# Nanobody design against a bacterial YchJ-like protein

The target is a bacterial protein containing a YchJ-like middle NTF2-like domain. The binding site spans helices, strands and loops, mixing aromatic side chains with charged ones.

Target sequence: MNCPCDSGRVYAKCCGPFHQGLAAETAEQLMRSRYSAFVLNLYDYLMKTWHTSTRPVSLADEEPVRWLGLKVKNTQSDLLHAEVEFIARYKIAGKAWKLHEKSCFVFEDNSWYYVDGDILES

Starting nanobody: EVQLVESGGGLVQPGGSLTLSCAASGFTFSSYPMAWYRQAPGKKRELVAFIDIGGDTAYMDSVKGRFTISRDNAKNSVYLQMNSLRAEDTAVYYCAARGGMNGLYSWGQGTLVTVSS

Co-folded model of the target and the binder:
């Protein structure tokens, strides 16, 4: 199975190990593994990797969003903070839509966590 | 704190019209796609209409041609114009903000629409 994150690698050699417990070493690895988790509905993984300051109370069963692809545009990182800019495509109500987002990550307690993101218009 | 407050629900006869409104606060409204969902008793919540940040729209098949979603970014509001209402449109209608990939839907408390003679 090709990895949902569109890295060009198979899942077992890309996001799969992180879903099985390997800690992501970079924010980009974490971002890609979270995208794949959204595709695969791995809600426990999403909650575990969400920083407590912004984590929702729970992830409800929502009407599924069909993700169509991911392109990572840029990453910036220092020892404790990172940003990953990406474009994702998704399908709702029979139409394709573009999401351009810059996500923010922090390194805390020897792990990367997702904090929040800004949706960009372009 | 994100808040979405729906209004405009009520009792209407088949063939009638209603306009639902949703007032949003606590986030940058113009940066989020918005949607209307509905939930009839004993059924799953379902998407009714979707509008992106640029104003492009999509609708579920059963409401196409009858419902219109719109947004007013200056008023932080999203609307659902419902025409030619049918009994099967009876439901609680929810306004929702679609977060980014890592965000969750934020939901209002809903407004009841009852279509009955």
């Amino acid at each position: 199975m090709n990895c949902p994150c569109d890295s060009g690698r198979v899942y077992a050699k890309c996001c799969g190990p992180f879903h099985q417990g390997l800690a992501a070493e970079t924010a980009e690895q974490l971002m890609r593994s979270r995208y794949s988790a959204f595709v695969l509905n791995l809600y426990d993984y999403l909650m575990k990797t969400w920083h407590t300051s912004t984590r929702p109370v729970s992830l409800a069963d929502e009407e599924p969003v069909r993700w169509l692809g991911l392109k990572v545009k840029n990453t910036q990182s220092d020892l404790l903070h990172a940003e990953v800019e990406f474009i994702a495509r998704y399908k709702i109500a029979g139409k394709a839509w573009k999401l351009h987002e810059k996500s923010c990550f922090v390194f805390e307690d020897n792990s990367w966590y997702y904090v929040d993101g800004d949706i960009l218009e372009s | 704190e994100v808040q979405l407050v729906e209004s405009g629900g009520g009792l209407v006869q088949p063939g009638g019209s209603l306009t639902l409104s949703c007032a949003a606060s606590g986030f940058t409204f113009s940066s989020y796609p918005m949607a209307w969902y509905r939930q009839a008793p004993g059924k799953k919540r379902e998407l009714v209409a979707f509008i992106d940040i640029g104003g492009d729209t999509a609708y579920m098949d059963s409401v196409k041609g009858r419902f219109t979603i719109s947004r007013d970014n200056a008023k932080n509001s999203v609307y659902l114009q419902m025409n030619s209402l049918r009994a099967e449109d009876t439901a609680v209608y929810y306004c929702a903000a679609r977060g980014g990939m890592n965000g969750l839907y934020s939901w209002g408390q809903g407004t009841l629409v009852t279509v009955s003679s």

Numbering runs sequentially along each chain, and residues belong to the binder unless marked as the target's. Initially, CDR2 gathers around target Trp97, with Phe50 also meeting target Tyr90 and Ile92. In CDR3, Met101 lies among target Met31, Tyr35, Phe38, Trp67 and Phe86.

All structures and outcomes here are computed predictions, not laboratory measurements.

## 1. Asn102Asp

Asn102Asp in CDR3 scores about level with the starting design and is not kept. Asn102 hydrogen-bonds to target Arg34 and rests against target Phe38 and Tyr114. Aspartate lies against target Phe38 and Trp50 instead, while Met101 loses a backbone hydrogen bond to target Glu101.

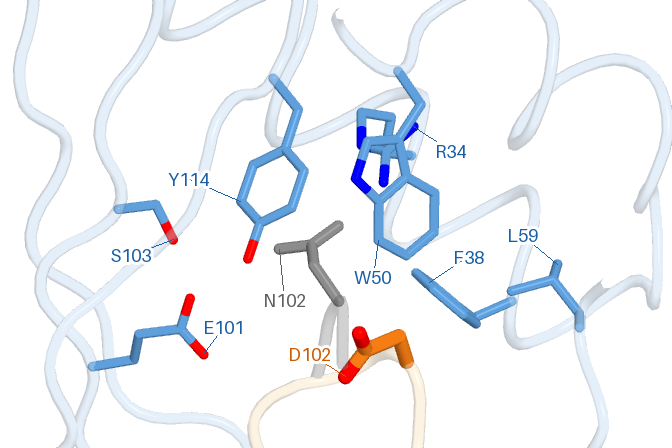
Asn102Asp, with the old side chain gray, the new one orange, and target residues including Arg34, Phe38 and Trp50 blue. Dashes in these pictures mark polar contacts in a single prediction; only those that persist from model to model count as bonds in the text.

## 2. Ala58Gly and Asn102His

For Ala58Gly with Asn102His, the predicted effect is neutral, so the starting design stays. Without its methyl group, CDR2 position 58 only grazes target Lys95 and Trp97. Histidine trades target Arg34 and Phe38 for target Trp50. New salt bridges, from Asp56 to target Lys95 and Arg98 to target Glu62, may offset the losses.

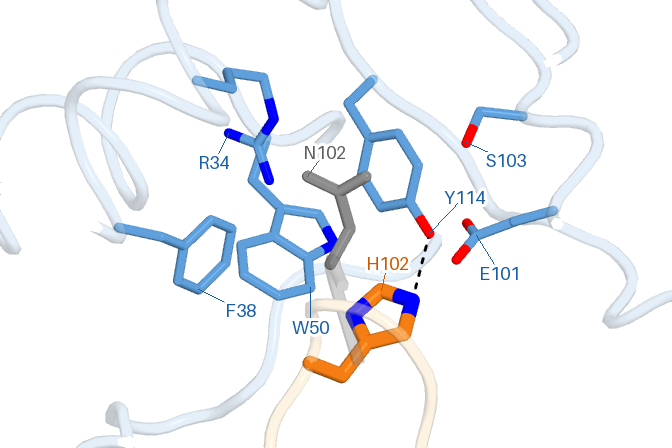
Asn102His near target Arg34, Trp50 and Tyr114.

## 3. Asp52Asn, Asn102Asp and Leu104Ile

Together, Asp52Asn, Asn102Asp and Leu104Ile are predicted to strengthen binding, and all three are carried forward. CDR2 position 52 stays against target Trp97 but sheds its charge. Asp102 again shifts to target Trp50, and CDR3 position 104 loses a faint contact with target Glu62. Since Asn102Asp alone is neutral, the gain probably needs at least one of the others, though the contacts do not explain it.

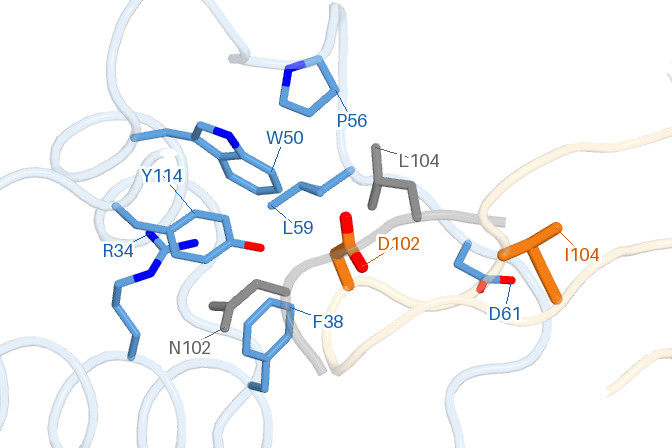
Asn102Asp and Leu104Ile near target Phe38, Trp50 and Asp61.

## 4. Ser31Thr and Gly99Lys

Ser31Thr plus Gly99Lys scores above the best design so far and replaces it. CDR1 position 31 brushes target Ile119 before and after. In CDR3, glycine only skims target Leu99 and Ile119, whereas lysine forms a salt bridge with target Asp116. Leu47 and Ala58 also gain packing around target Ala93. The charge pair is a plausible cause, but neither mutation is tested alone.

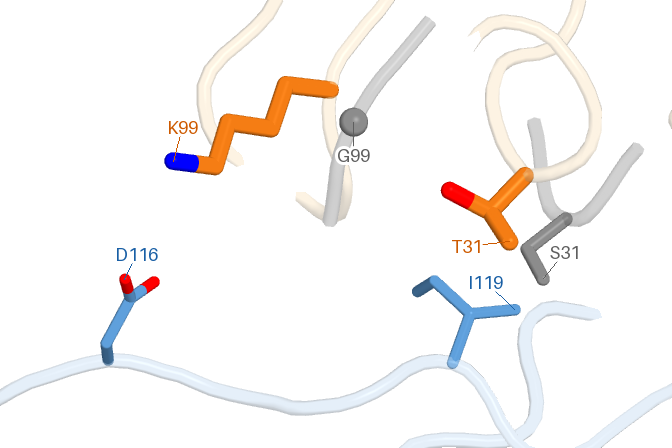
Gly99Lys and Ser31Thr with target Asp116 and Ile119.

## 5. Asp56Tyr, Thr57Ile and Gly103Tyr

The predicted effect of Asp56Tyr, Thr57Ile and Gly103Tyr is strongly negative. Beforehand, Asp56 lies against target Trp97, Thr57 makes a backbone hydrogen bond to target Lys95, and Gly103 grazes target Asp61. The variant cannot be placed reliably on the target, so its contacts are unknown. The added bulk may be hard to accommodate.

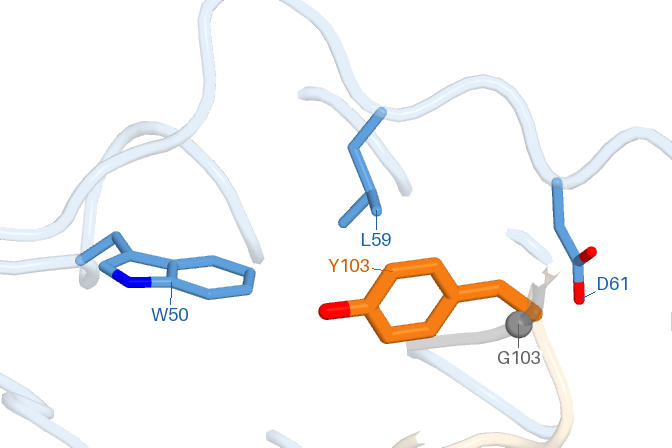
Gly103Tyr laid onto the earlier design's pose, near target Trp50, Leu59 and Asp61.

## 6. Ala58Ser

Ala58Ser is predicted to weaken binding relative to variant 4. Alanine nestles against target Ala93, Lys95 and Trp97. Serine gives up the first of these and hydrogen-bonds to the backbone of target Ile92, while Arg98 and Trp107 lose hydrogen bonds to target Glu63 and Glu62, respectively. A hydroxyl seems less suited here than a plain methyl.

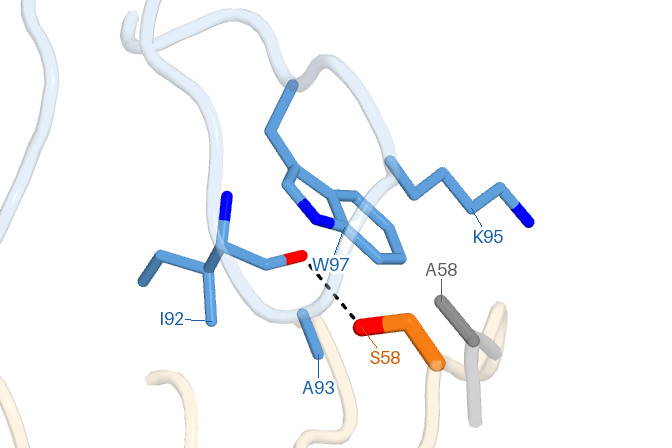
Ala58Ser among target Ile92, Ala93, Lys95 and Trp97.

## 7. Ala58Pro

Ala58Pro scores far below the best design so far. Proline still meets target Lys95 and Trp97, but both it and Leu47 lose target Ala93, and Thr57 loses its backbone hydrogen bond. Proline restricts the backbone and lacks an amide hydrogen, which may distort this stretch of CDR2.

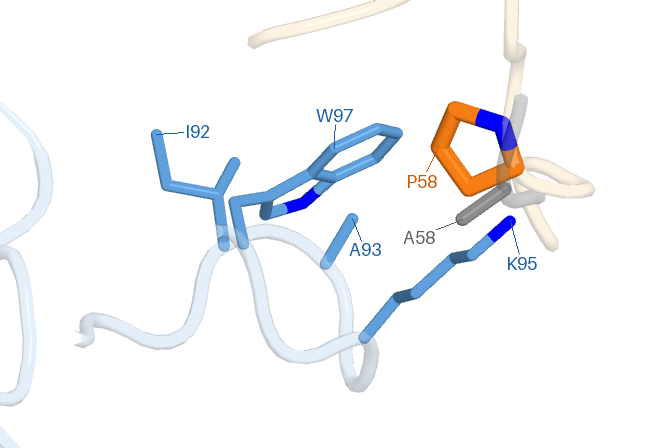
Ala58Pro beside target Ala93, Lys95 and Trp97.

## 8. Asn52Ser, Asp56Asn and Gly100Pro

Combining Asn52Ser, Asp56Asn and Gly100Pro is predicted to weaken binding greatly. Both CDR2 positions keep target Trp97. In CDR3, proline presses against target Trp67 and Tyr90, where glycine makes little contact. The nanobody shifts, however, and Tyr37, Ile104 and Trp107 lose contacts with target Glu62 or Glu63. A stiffer CDR3 could be responsible, but the proline is not tested separately.

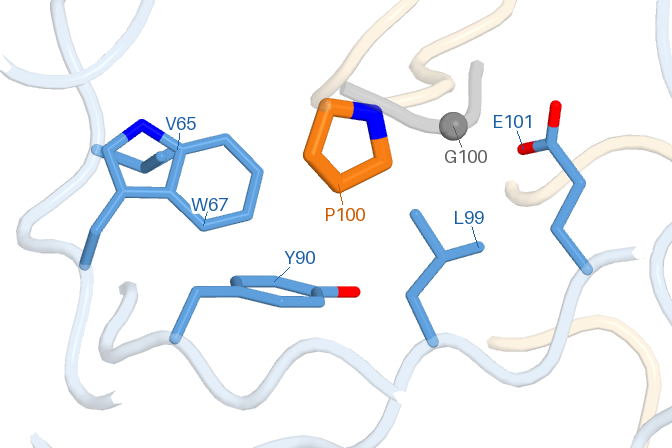
Gly100Pro near target Trp67, Tyr90 and Leu99.

## 9. Gly103Asn

Gly103Asn has a large negative predicted effect. Glycine lightly touches target Asp61, while asparagine skims target Glu63, Pro64 and Val65 without a firm interaction. Arg98, Ile104 and Trp107 lose contacts with this acidic loop, suggesting that CDR3 needs glycine's small size or flexibility here.

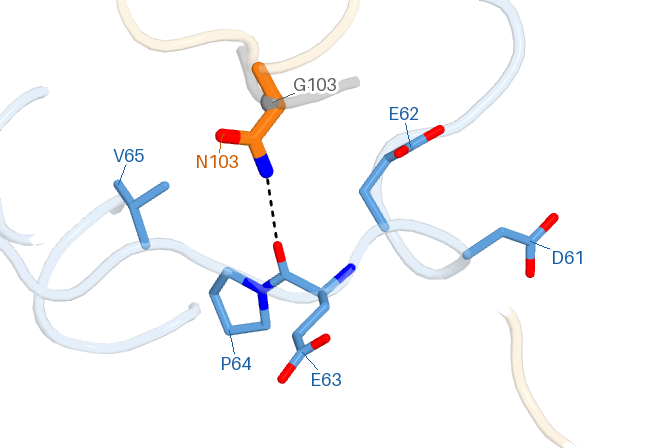
Gly103Asn along target Asp61 to Val65.

## 10. Asn52Asp, Gly100Asn and Gly103Asn

With Asn52Asp, Gly100Asn and Gly103Asn, the design scores far below variant 4. Position 52 keeps target Trp97. In place of the glycines' faint contacts, Asn100 hydrogen-bonds to target Tyr114 and Asn103 meets target Leu59. The binder moves, losing packing at target Glu63 and Ala93. Gly103Asn is costly alone and may account for much of this.

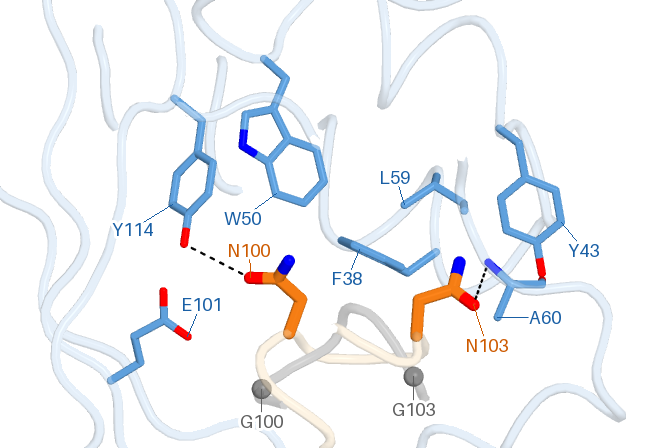
Gly100Asn and Gly103Asn near target Trp50, Leu59 and Tyr114.

## 11. Asp56Tyr

Asp56Tyr alone is predicted to weaken binding sharply. Either side chain lies against target Trp97, so offering that ring an aromatic partner brings no evident benefit. Trp107 loses its hydrogen bond to target Glu62, but the contacts do not readily explain so large a drop.

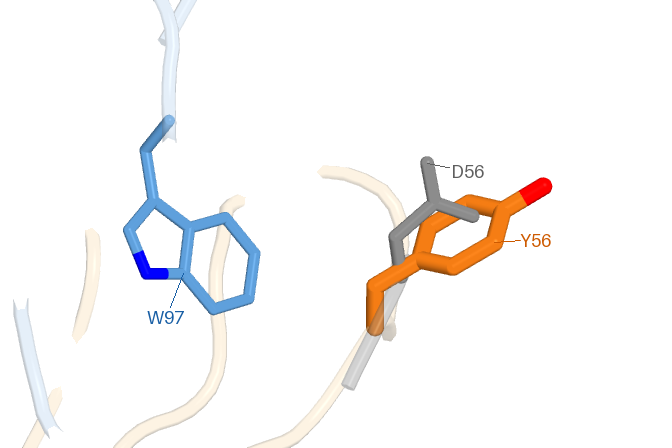
Asp56Tyr beside target Trp97.

## 12. Arg98Ile

For Arg98Ile in CDR3, the predicted effect is strongly negative. Arginine hydrogen-bonds to the backbone of target Glu63. Isoleucine's shorter, nonpolar side chain cannot, and it merely brushes target Ile119. Ile104 also loses target Glu63, and Trp107 its bond to target Glu62. A long, positive hydrogen-bond donor probably suits this acidic loop.

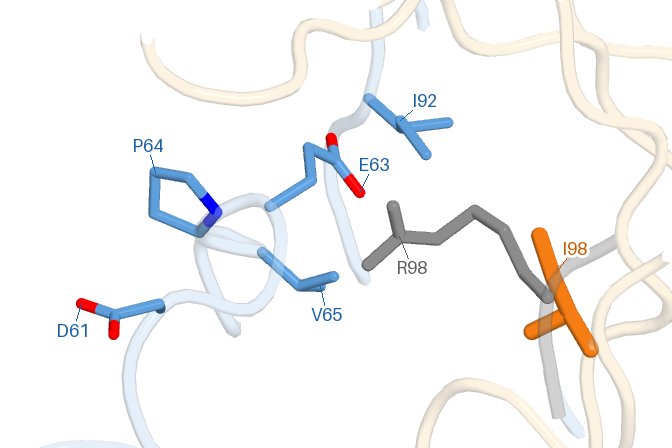
Arg98Ile near target Glu63, Val65 and Ile92.

## 13. Phe50Met

Phe50Met scores far below the best design so far. Methionine reaches the same partners, target Tyr90, Ile92 and Trp97, yet Tyr37 and Arg98 lose contacts with target Glu63, and Ala58 with target Ala93. A flat, rigid ring may seat CDR2 on this hydrophobic patch better than a flexible chain does.

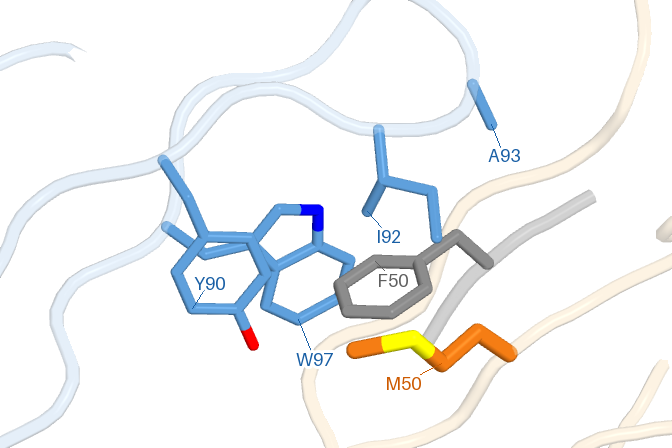
Phe50Met among target Tyr90, Ile92 and Trp97.

## 14. Met101Ile and Asp102Asn

The pair Met101Ile and Asp102Asn is predicted to weaken binding substantially. Isoleucine keeps methionine's aromatic neighbors and adds a backbone hydrogen bond to target Glu101. Asn102 retains target Trp50 and bonds to target Tyr114. Elsewhere, Arg98 loses its bond to target Glu63, and packing thins at target Ile92 and Ala93. Branching at position 101 may alter how the loop sits, though either mutation could be responsible.

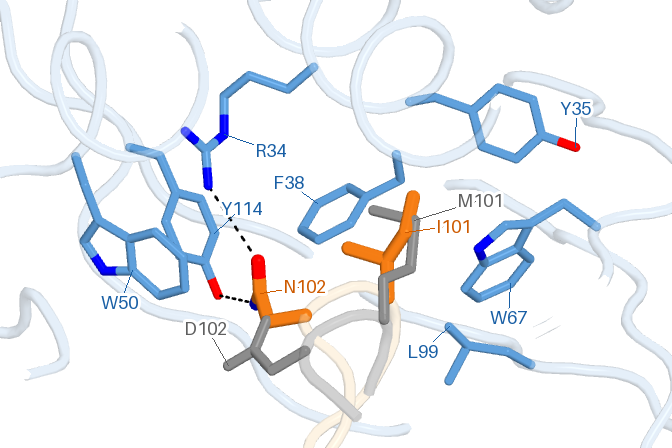
Met101Ile and Asp102Asn among target Tyr35, Phe38, Trp50, Trp67 and Tyr114.

## 15. Phe50Val, Gly54Ala and Arg98Phe

The variant carrying Phe50Val, Gly54Ala and Arg98Phe scores far below variant 4, and its placement is too uncertain to assign contacts. It removes both the ring facing target Tyr90, Ile92 and Trp97 and the donor to target Glu63, while Gly54 has no stable contact to lose. The result agrees with the single mutations at positions 50 and 98.

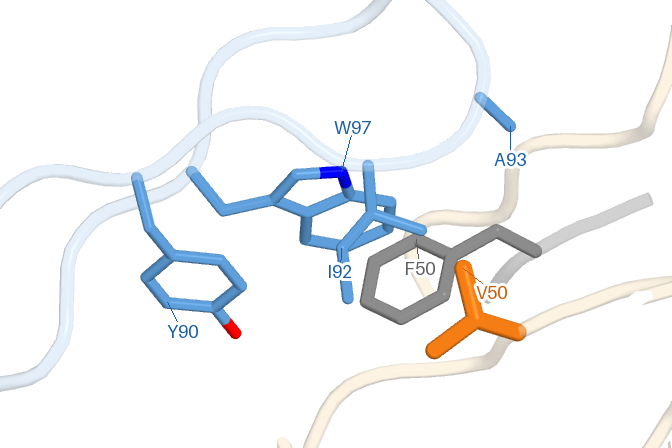
Phe50Val with target Tyr90, Ile92 and Trp97.

## 16. Thr57Ala

Thr57Ala in CDR2 has a positive predicted effect, making this the best design so far. Threonine's backbone hydrogen bond to target Lys95 gives way to light contact with target Lys95 and Trp97, and Arg98 gains packing against target Ile92. That packing also appears in lower-scoring variants, so the contacts leave the gain unexplained.

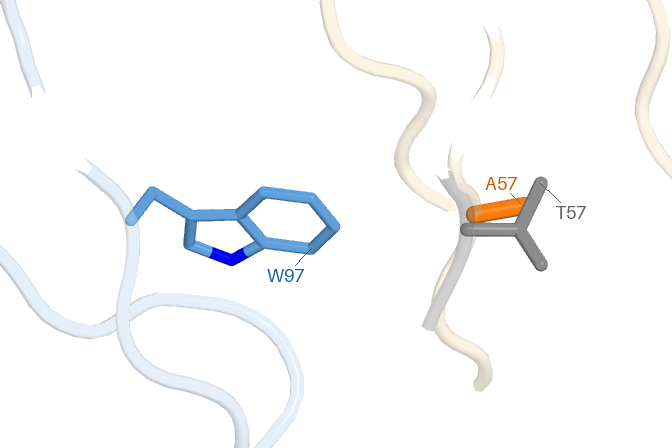
Thr57Ala beside target Trp97.

## 17. Asn52Trp and Asp102Tyr

Asn52Trp with Asp102Tyr scores below variant 16. Both rings extend existing contacts: position 52 adds target Lys98 and Leu99 to target Trp97, and position 102 adds target Pro56 and Leu59 to target Trp50. However, Phe50 loses target Tyr90, and the hydrogen bonds to target Glu62 and Glu63 disappear. The bulk may displace more useful interactions.

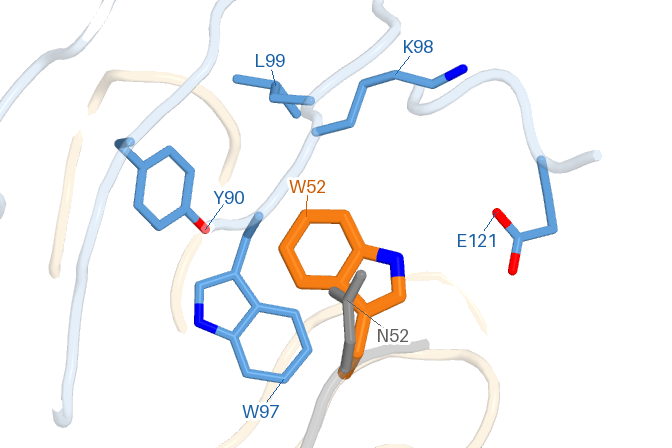
Asn52Trp near target Tyr90, Trp97, Lys98 and Leu99.

## 18. Ala58Asp and Asp102Ser

Ala58Asp and Asp102Ser together are predicted to weaken binding greatly relative to variant 16. Aspartate hydrogen-bonds to the backbone of target Lys95 but loses alanine's contact with target Trp97. Serine only grazes target Trp50, and Arg98 loses its bond to target Glu63. Both the charge at 58 and the reduced packing at 102 may contribute.

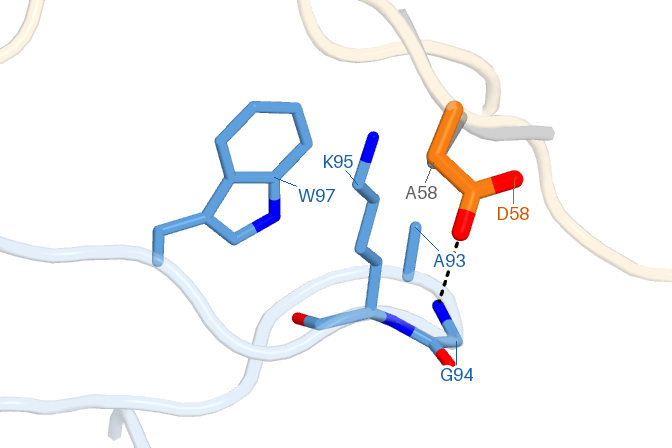
Ala58Asp beside target Ala93, Gly94, Lys95 and Trp97.

## The final design

The overall best is variant 16, which scores far above the start and has a confidently predicted interface. It carries Ser31Thr, Asp52Asn, Thr57Ala, Gly99Lys, Asn102Asp and Leu104Ile.

Final nanobody: EVQLVESGGGLVQPGGSLTLSCAASGFTFSTYPMAWYRQAPGKKRELVAFINIGGDAAYMDSVKGRFTISRDNAKNSVYLQMNSLRAEDTAVYYCAARKGMDGIYSWGQGTLVTVSS

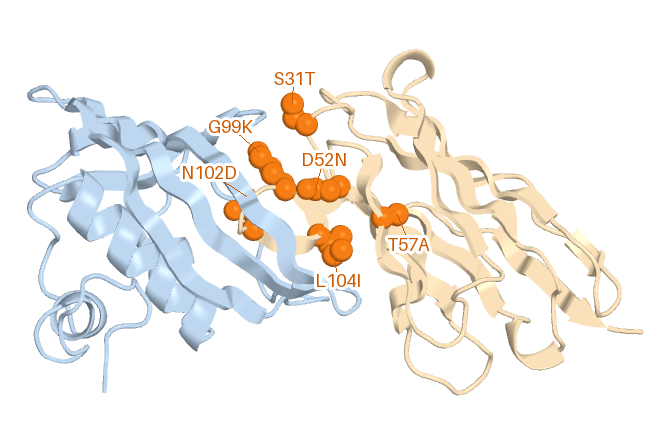
The final complex, with the target pale blue, the binder pale orange and the mutated side chains as orange spheres.

## What this target wants

The predictions favor two hydrophobic anchors: an aromatic Phe50 against target Tyr90, Ile92 and Trp97, and Met101 among target Tyr35, Phe38, Trp67 and Phe86. They also favor long, positive side chains in CDR3, with Arg98 bonding to the backbone of target Glu63 and Lys99 pairing with target Asp116. The evidence for Met101 and Lys99 comes only from combined mutations.

Around target Trp97, the favored CDR2 has Asn52, Asp56 and small, nonpolar alanines at 57 and 58. The favored CDR3 keeps glycine at 103 and, less certainly, at 100, while position 102 tolerates some variation.

The predictions argue against tyrosine at 56, polar residues or proline at 58, and replacing Phe50 or Arg98. They also discourage gaining a local contact at the expense of the target's Glu62–Glu63 loop, where Tyr37, Arg98, Ile104 and Trp107 make contacts that lower-scoring variants repeatedly lose.